Client: My target is a BlaI/MecI/CopY family transcriptional regulator from Alphaproteobacteria: MTPLPNPPELILLKALWAHGDMPVRRLHDVCASDLGWSFSSTRKTIDRMADKGFVSVHKGSGPAKVSARVSKTTTLARMARAFFGQVLEVDGPLPATAFSGSRLLSDEELDELEGLLDLRDH

The starting design is a 63-residue minibinder: MSEEEEEKIEELREKLQKEVEDFFDRFLILFGDDPEAVKKIRKFKKDMMEYYDEKLKAWAESQ

In silico complex, binder last:
Amino acid sequence: MTPLPNPPELILLKALWAHGDMPVRRLHDVCASDLGWSFSSTRKTIDRMADKGFVSVHKGSGPAKVSARVSKTTTLARMARAFFGQVLEVDGPLPATAFSGSRLLSDEELDELEGLLDLRDH
Amino acid sequence: MSEEEEEKIEELREKLQKEVEDFFDRFLILFGDDPEAVKKIRKFKKDMMEYYDEKLKAWAESQ
């Protein structure tokens, strides 16, 4: 049905996780060099991500604002489960320690990811 | 082993390789700003491609 975020969607989510909620124009500007798209393409992608439940778009009296609806750790756990469950036939999941030492995850986020992945070690 | 079986094995190998590359591309997007993480992900991808290549060869030899 709706699978993992695709590569452009991950670029947008990564910016939201790093910087917090922001207007649609600002999100495009942050990601523009990585996406290589026009603003109109980014806006359409954001609308589709909202339909998929990846983001919320808040249309108040000011500029429309975008929030991530999925967390970084949950998205990583879903990616790892899909990878190990559908592609790999090795025993056990990739240990969360493969991500240790990374600047992407704080120590708290690494602990959360370990908990999410340990559900498949049984 | 027939030519038909050999062609099917190669198709499965290419499909598996593509699926693995697609999944690792997503991880590289998330970790792409961290050179040490990128090295770990690329090494893990390489080790897994070798693992699957050896499994497929063993299966083909058992036929």

What does the site look like?

Consultant: The target's helices offer hydrophobic side chains, including Leu10, Ile11, Trp17, Leu76, Met79, Phe83, Phe84 and Phe99, along with charged Lys14. Its loops contribute Leu4 to Asn6 and Ser100 to Leu105. The starting design, our first reference, has no reliable placement on the target. Every structure here, and every gain, loss or lack of change, is computed rather than measured.

Client: What does the first trial, R26Y+F44L, do?

Consultant: It is expected to hurt, so the reference stays. The mutations sit in the binder's first and second helices, respectively. Neither design docks convincingly, so contacts cannot explain the difference.

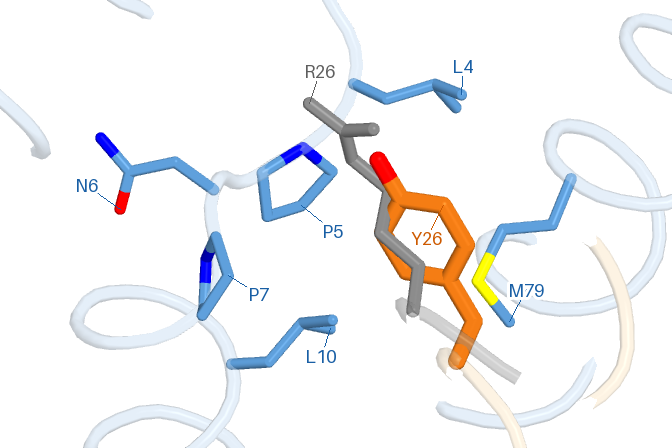
R26Y near target Leu4, Pro5 and Leu10, with the old side chain gray, the new one orange and target residues blue. Dashes in these pictures mark polar contacts in a single prediction; a bond that most other predictions lack is treated as absent in the text.

Client: And F23D+K40R+I41L+F44A?

Consultant: Predicted affinity is higher, and this becomes the reference. A defined pose appears: binder Asp23 lies against target Phe83, binder Ala44 meets target Phe84, and binder Arg40 hydrogen-bonds to the target's Ser100 backbone. Binder Leu41 makes no consistent contact. The small alanine may make room for the target's rings, but no single mutation can take the credit.

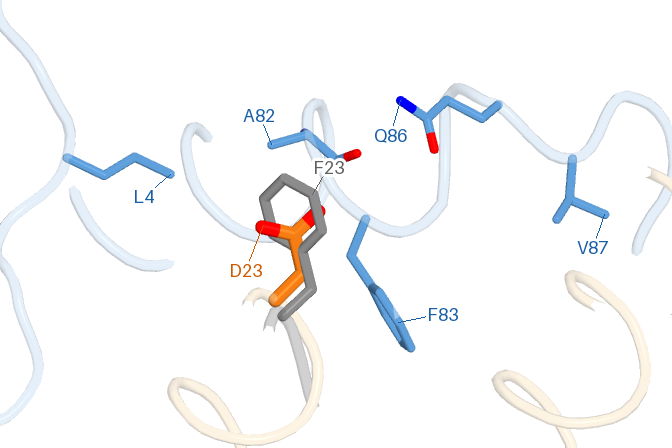
F23D beside target Ala82, Phe83 and Gln86.

Client: What about F27L+R40I+L41Y+Y51H?

Consultant: That set is expected to hurt badly and is dropped. In the reference, binder Phe27 nestles among target Met79, Ala80, Phe83 and Phe99. The variant gives up that ring and the arginine's hydrogen-bonding group, and has no dependable pose. The four effects cannot be separated.

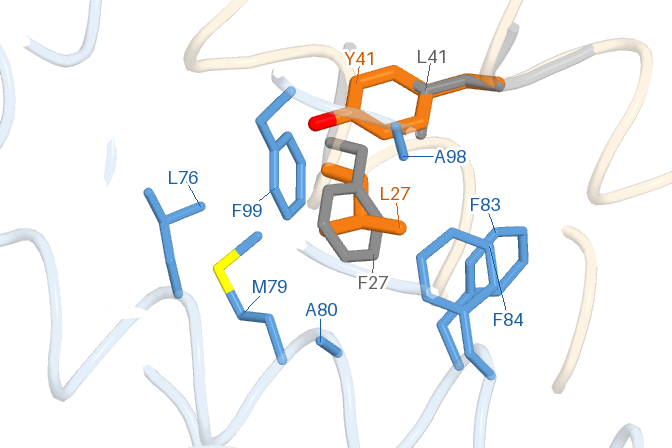
F27L and L41Y laid onto the reference pose, near target Met79, Phe83 and Phe99.

Client: How does M48I fare?

Consultant: It is expected to help and is carried forward. On the second helix, binder Met48 touches target Phe83 and Val87, whereas isoleucine touches Phe83 and Phe84. Binder Asp23 also gains target Ala82, and binder Lys45 gains target Phe83. The shorter, branched side chain may let the helices settle closer.

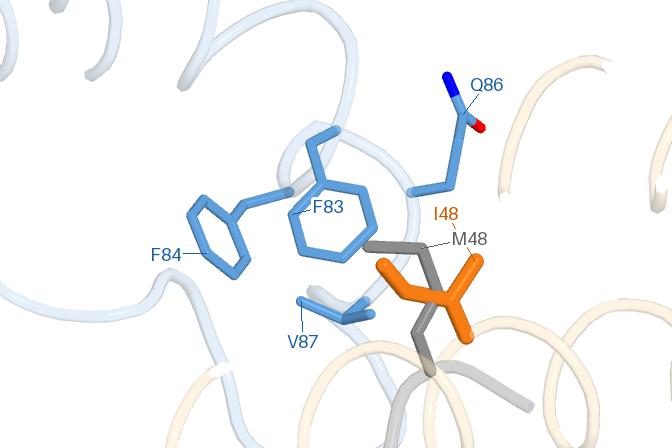
M48I with target Phe83, Phe84 and Val87.

Client: What happens with F27R+L41Q?

Consultant: Predicted affinity is much lower, and the reference stands. No credible pose remains. Putting a charge into the hydrophobic patch around target Met79 and Phe99 is a plausible cause, though the glutamine may contribute.

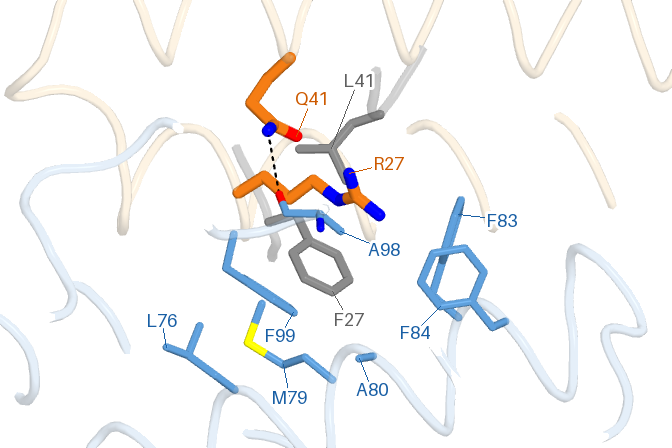
F27R and L41Q near target Met79, Phe83, Phe84 and Phe99.

Client: And L30M+L41E?

Consultant: This pair is expected to hurt greatly and is discarded. Binder Leu30, on the first helix, contacts target Leu10, Lys14, Trp17, Leu76, Met79 and Leu104, while binder Leu41 only grazes target Phe83. The variant cannot be placed reliably. A poorer pocket fit, a charge near aromatic rings, or both could be responsible.

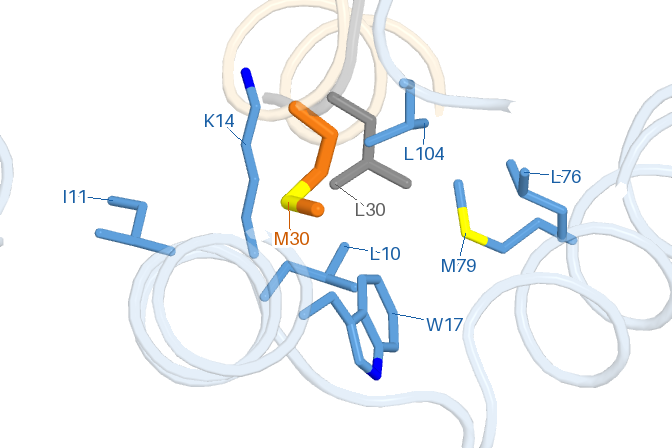
L30M laid onto the reference pose, among target Leu10, Lys14, Trp17 and Leu104.

Client: What does F27L do alone?

Consultant: Predicted affinity is about the same, so the reference keeps Phe27. Leucine loses target Ala80 but still reaches Met79, Phe83 and Phe99, suggesting that a smaller hydrophobic side chain can do the ring's work.

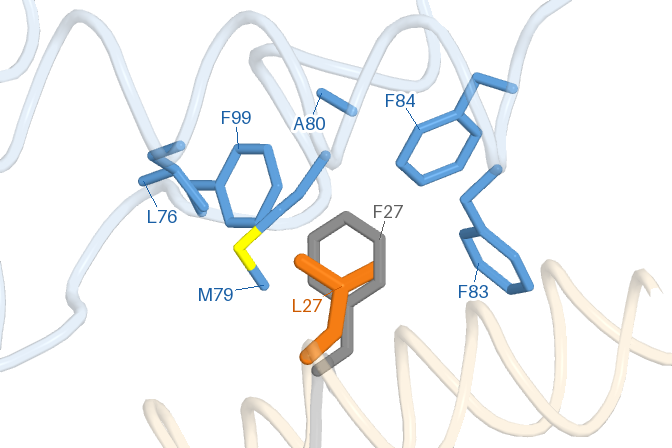
F27L with target Met79, Ala80, Phe83 and Phe99.

Client: And F24I?

Consultant: It is expected to hurt severely, and binder Phe24 stays. Either side chain touches target Phe83, but with isoleucine, binder Asp23, Ala44 and Lys45 lose their respective contacts with target Ala82, Phe84 and Phe83. The ring may brace both binder helices against this surface.

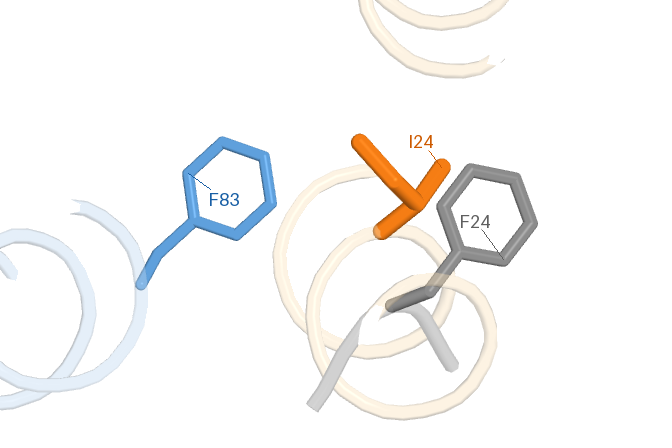
F24I beside target Phe83.

Client: What about G32K, in the binder's loop?

Consultant: Predicted affinity is essentially unchanged, so the mutation is left out. Glycine has no lasting contact, while lysine forms a salt bridge with the target's Asp34. Exposed charges already interact well with water, which may explain why pairing them adds little.

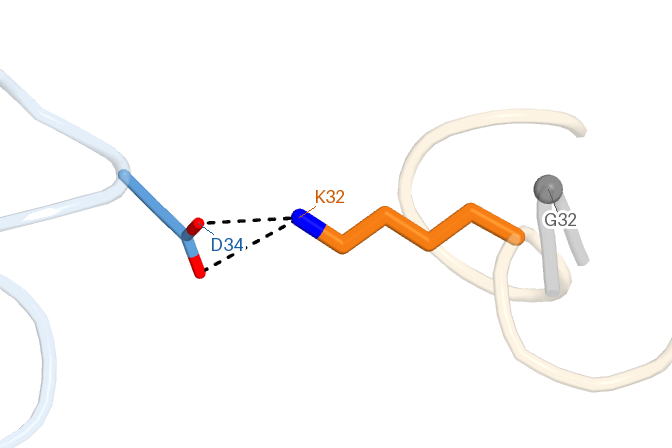
G32K with the target's Asp34.

Client: How does F27L+L30V come out?

Consultant: Predicted affinity is far lower, and the reference is retained. The variant has no well-defined pose. Since F27L alone is neutral, suspicion falls on shortening binder Leu30, or on the combination.

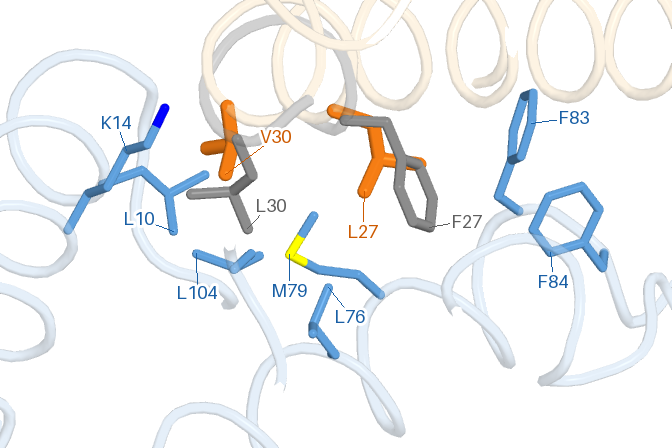
L30V and F27L laid onto the reference pose, near target Leu10, Met79 and Phe83.

Client: And I29V?

Consultant: It is expected to help, and Val29 joins the reference. Both versions of this first-helix residue rest against target Pro7, Leu10 and Ile11, and hydrogen-bond through their backbone to target Lys14. The unchanged contacts do not explain the gain, though the smaller valine might fit more easily.

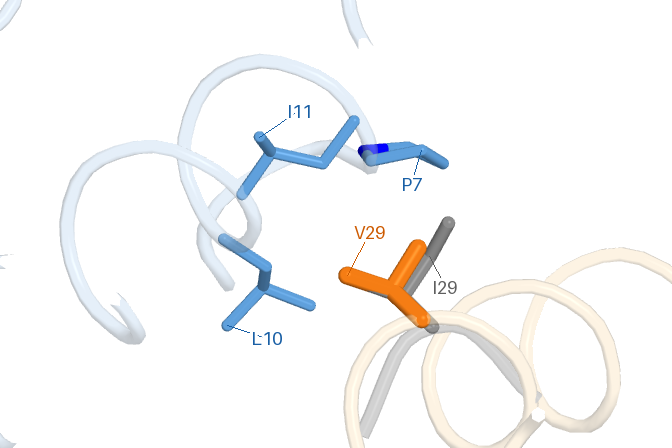
I29V against target Pro7, Leu10 and Ile11.

Client: What comes of R26A+R40A+I48W+Y51I?

Consultant: Predicted affinity is much lower, so none is kept. Binder Arg26 normally touches target Leu4 and Leu10 and hydrogen-bonds to the target's Pro5 backbone, while binder Ile48 and Tyr51 meet target Val87. The variant has no trustworthy placement. Losing the arginines or crowding in tryptophan could each matter.

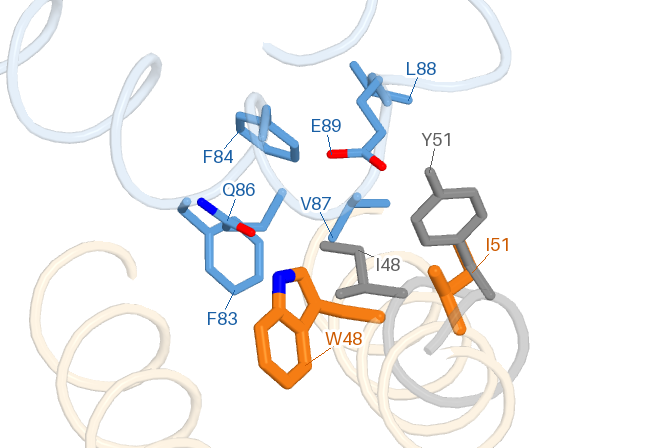
I48W and Y51I near target Phe83, Phe84 and Val87.

Client: What about R26Q by itself?

Consultant: It is expected to hurt greatly, so the binder keeps Arg26. This mutation alone leaves the pose uncertain. Glutamine is shorter and uncharged, and probably cannot both lie along the target's leucines and reach its Pro5 backbone.

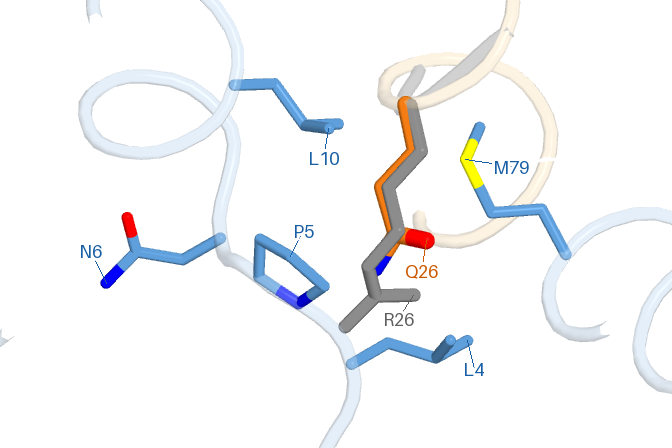
R26Q with target Leu4, Pro5 and Leu10.

Client: And M1P+F27L+Y51S+A60V?

Consultant: Predicted affinity is lower, and the reference holds. Binder positions 1 and 60 have no stable target contact before or after. Binder Leu27 lacks the ring's contacts with target Leu76 and Ala80, and binder Ser51 loses target Val87. Reduced hydrophobic coverage may be the cost, but this trial isolates no cause.

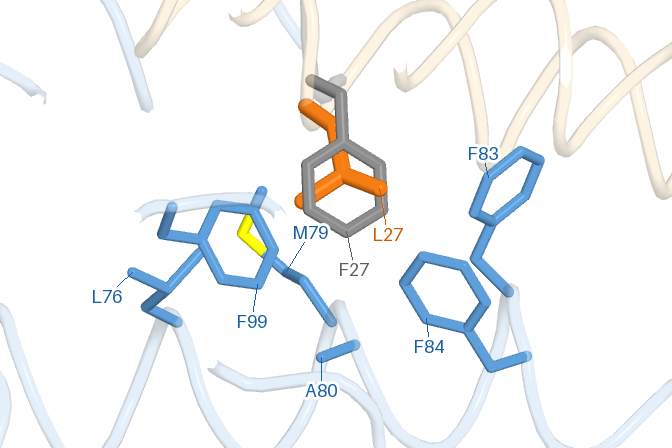
F27L among target Leu76, Met79, Ala80, Phe83 and Phe99.

Client: What does V29M do?

Consultant: It is expected to hurt substantially and is not adopted. Methionine keeps target Pro7 and Ile11 but loses Leu10 and the hydrogen bond to Lys14. Binder Asp23 also parts from target Ala82. With valine ahead of isoleucine and far ahead of methionine, this spot seems to favor a compact, branched side chain.

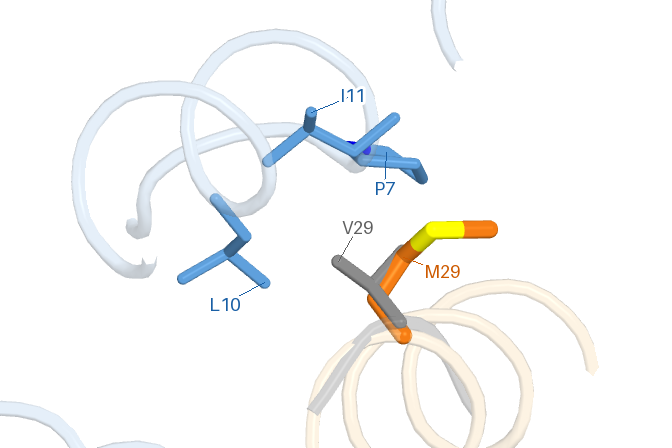
V29M beside target Pro7, Leu10 and Ile11.

Client: And L30V alone?

Consultant: Predicted affinity is far lower, so binder Leu30 remains. Valine keeps the backbone hydrogen bond to target Lys14 and touches Leu76, but loses leucine's packing with target Leu10, Lys14, Trp17, Met79 and Leu104. It appears too short for the pocket. A new salt bridge from binder Asp33 to target Lys14 and a contact from binder Tyr52 to target Gln86 do not compensate.

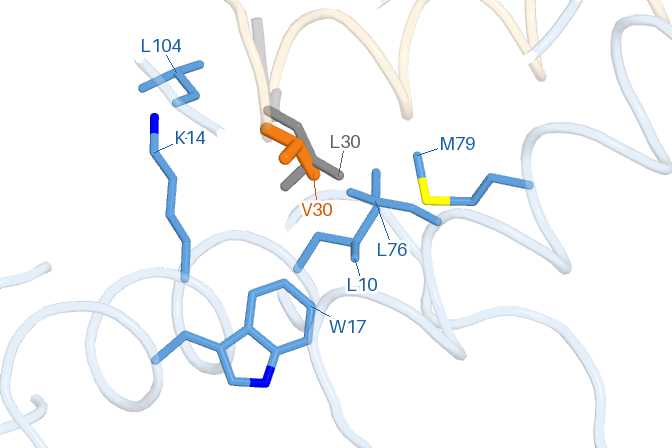
L30V among target Leu10, Lys14, Trp17 and Leu76.

Client: How about R40M?

Consultant: It is expected to hurt, and binder Arg40 stays. In this reference the arginine only brushes target Thr97, Ala98 and Ser100, whereas methionine packs against target Phe84 and Ala98. However, binder Leu30 loses target Leu10 and its hydrogen bond to target Lys14, so the local gain may disturb the fit elsewhere.

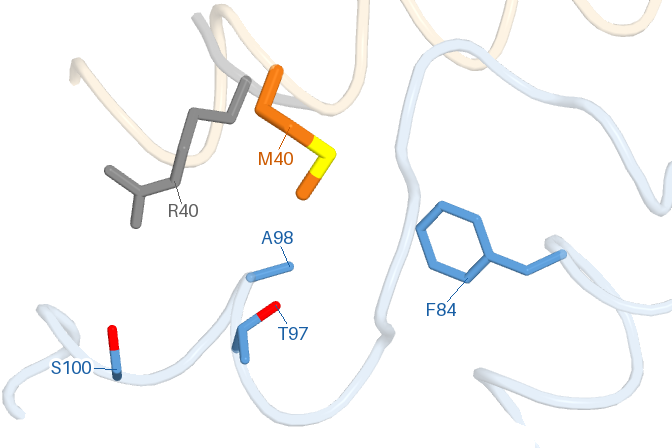
R40M near target Phe84, Thr97, Ala98 and Ser100.

Client: What about L30M on its own?

Consultant: Predicted affinity is much lower, leaving the reference as it is. Methionine keeps several of leucine's partners, but loses target Leu10 and reaches Lys72 and Leu76. The binder shifts, its Asp23 leaving target Ala82 and its Ala44 leaving target Phe83 and Phe84. The pocket apparently needs leucine's shape as well as its hydrophobicity.

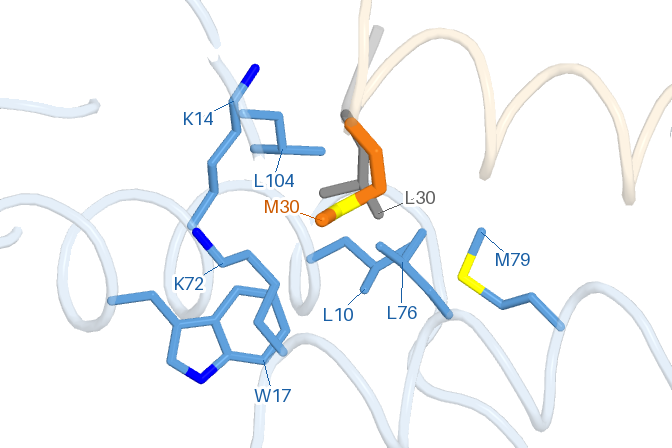
L30M with target Leu10, Trp17, Lys72 and Leu76.

Client: And V20T+A37V?

Consultant: The pair is expected to help and is carried forward. Binder Thr20 rests on target Phe83, which valine only skims. Binder Val37 reaches target Phe99 and Ser102, where alanine has no regular contact. The binder's Asp34 gains target Ser102 and a salt bridge with Arg103, and binder Arg40 hydrogen-bonds to the target's Ala98 backbone. Meanwhile, binder Phe27 loses target Ala80 and binder Ile48 loses target Val87. Closer engagement of the target's loop may explain the gain, but neither mutation is isolated.

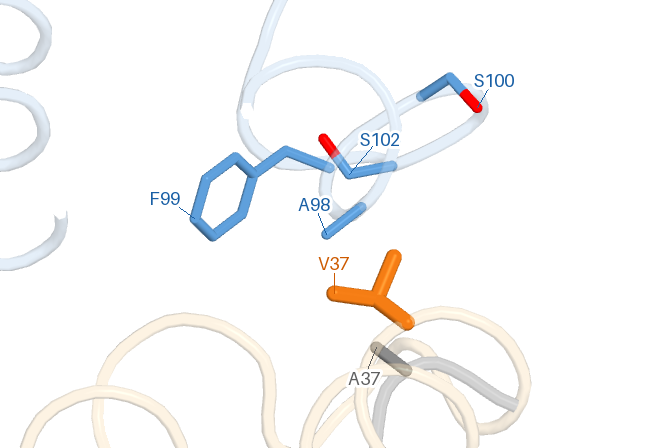
A37V beside target Ala98, Phe99, Ser100 and Ser102.

Client: Which design is best overall?

Consultant: The one carrying V20T+F23D+I29V+A37V+K40R+I41L+F44A+M48I, with a confidently modelled interface and far higher predicted affinity than the start: MSEEEEEKIEELREKLQKETEDDFDRFLVLFGDDPEVVKRLRKAKKDIMEYYDEKLKAWAESQ

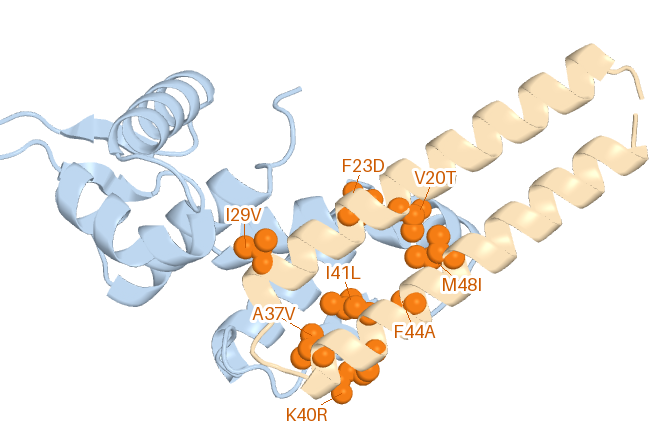
The final complex, with the target pale blue, the binder pale orange and side chains that differ from the start as orange spheres.

Client: So what does this target want from a binder?

Consultant: The predictions favor a closely fitted first helix. Binder position 30 prefers leucine in the pocket lined by target Leu10, Trp17, Met79 and Leu104, and position 29 prefers valine, with both backbones hydrogen-bonding to target Lys14. Binder Arg26 reaches the target's Pro5 backbone, and binder Phe24 supplies a ring beside target Phe83. Binder position 27 accepts phenylalanine or, as a lone mutation, leucine.

On the second helix, they favor binder Ile48 against target Phe83 and Phe84, and binder Arg40 near the target's Ala98 and Ser100 backbone. Binder Thr20, Asp23, Val37, Leu41 and Ala44 also line the interface, though they are supported only in combination.

The predictions argue against valine or methionine at binder position 30, methionine at 29 or 40, isoleucine at 24 and glutamine at 26, and more tentatively against charges at 27 or 41. An added salt bridge from position 32 is expected to offer little, so preserving the hydrophobic fit comes first.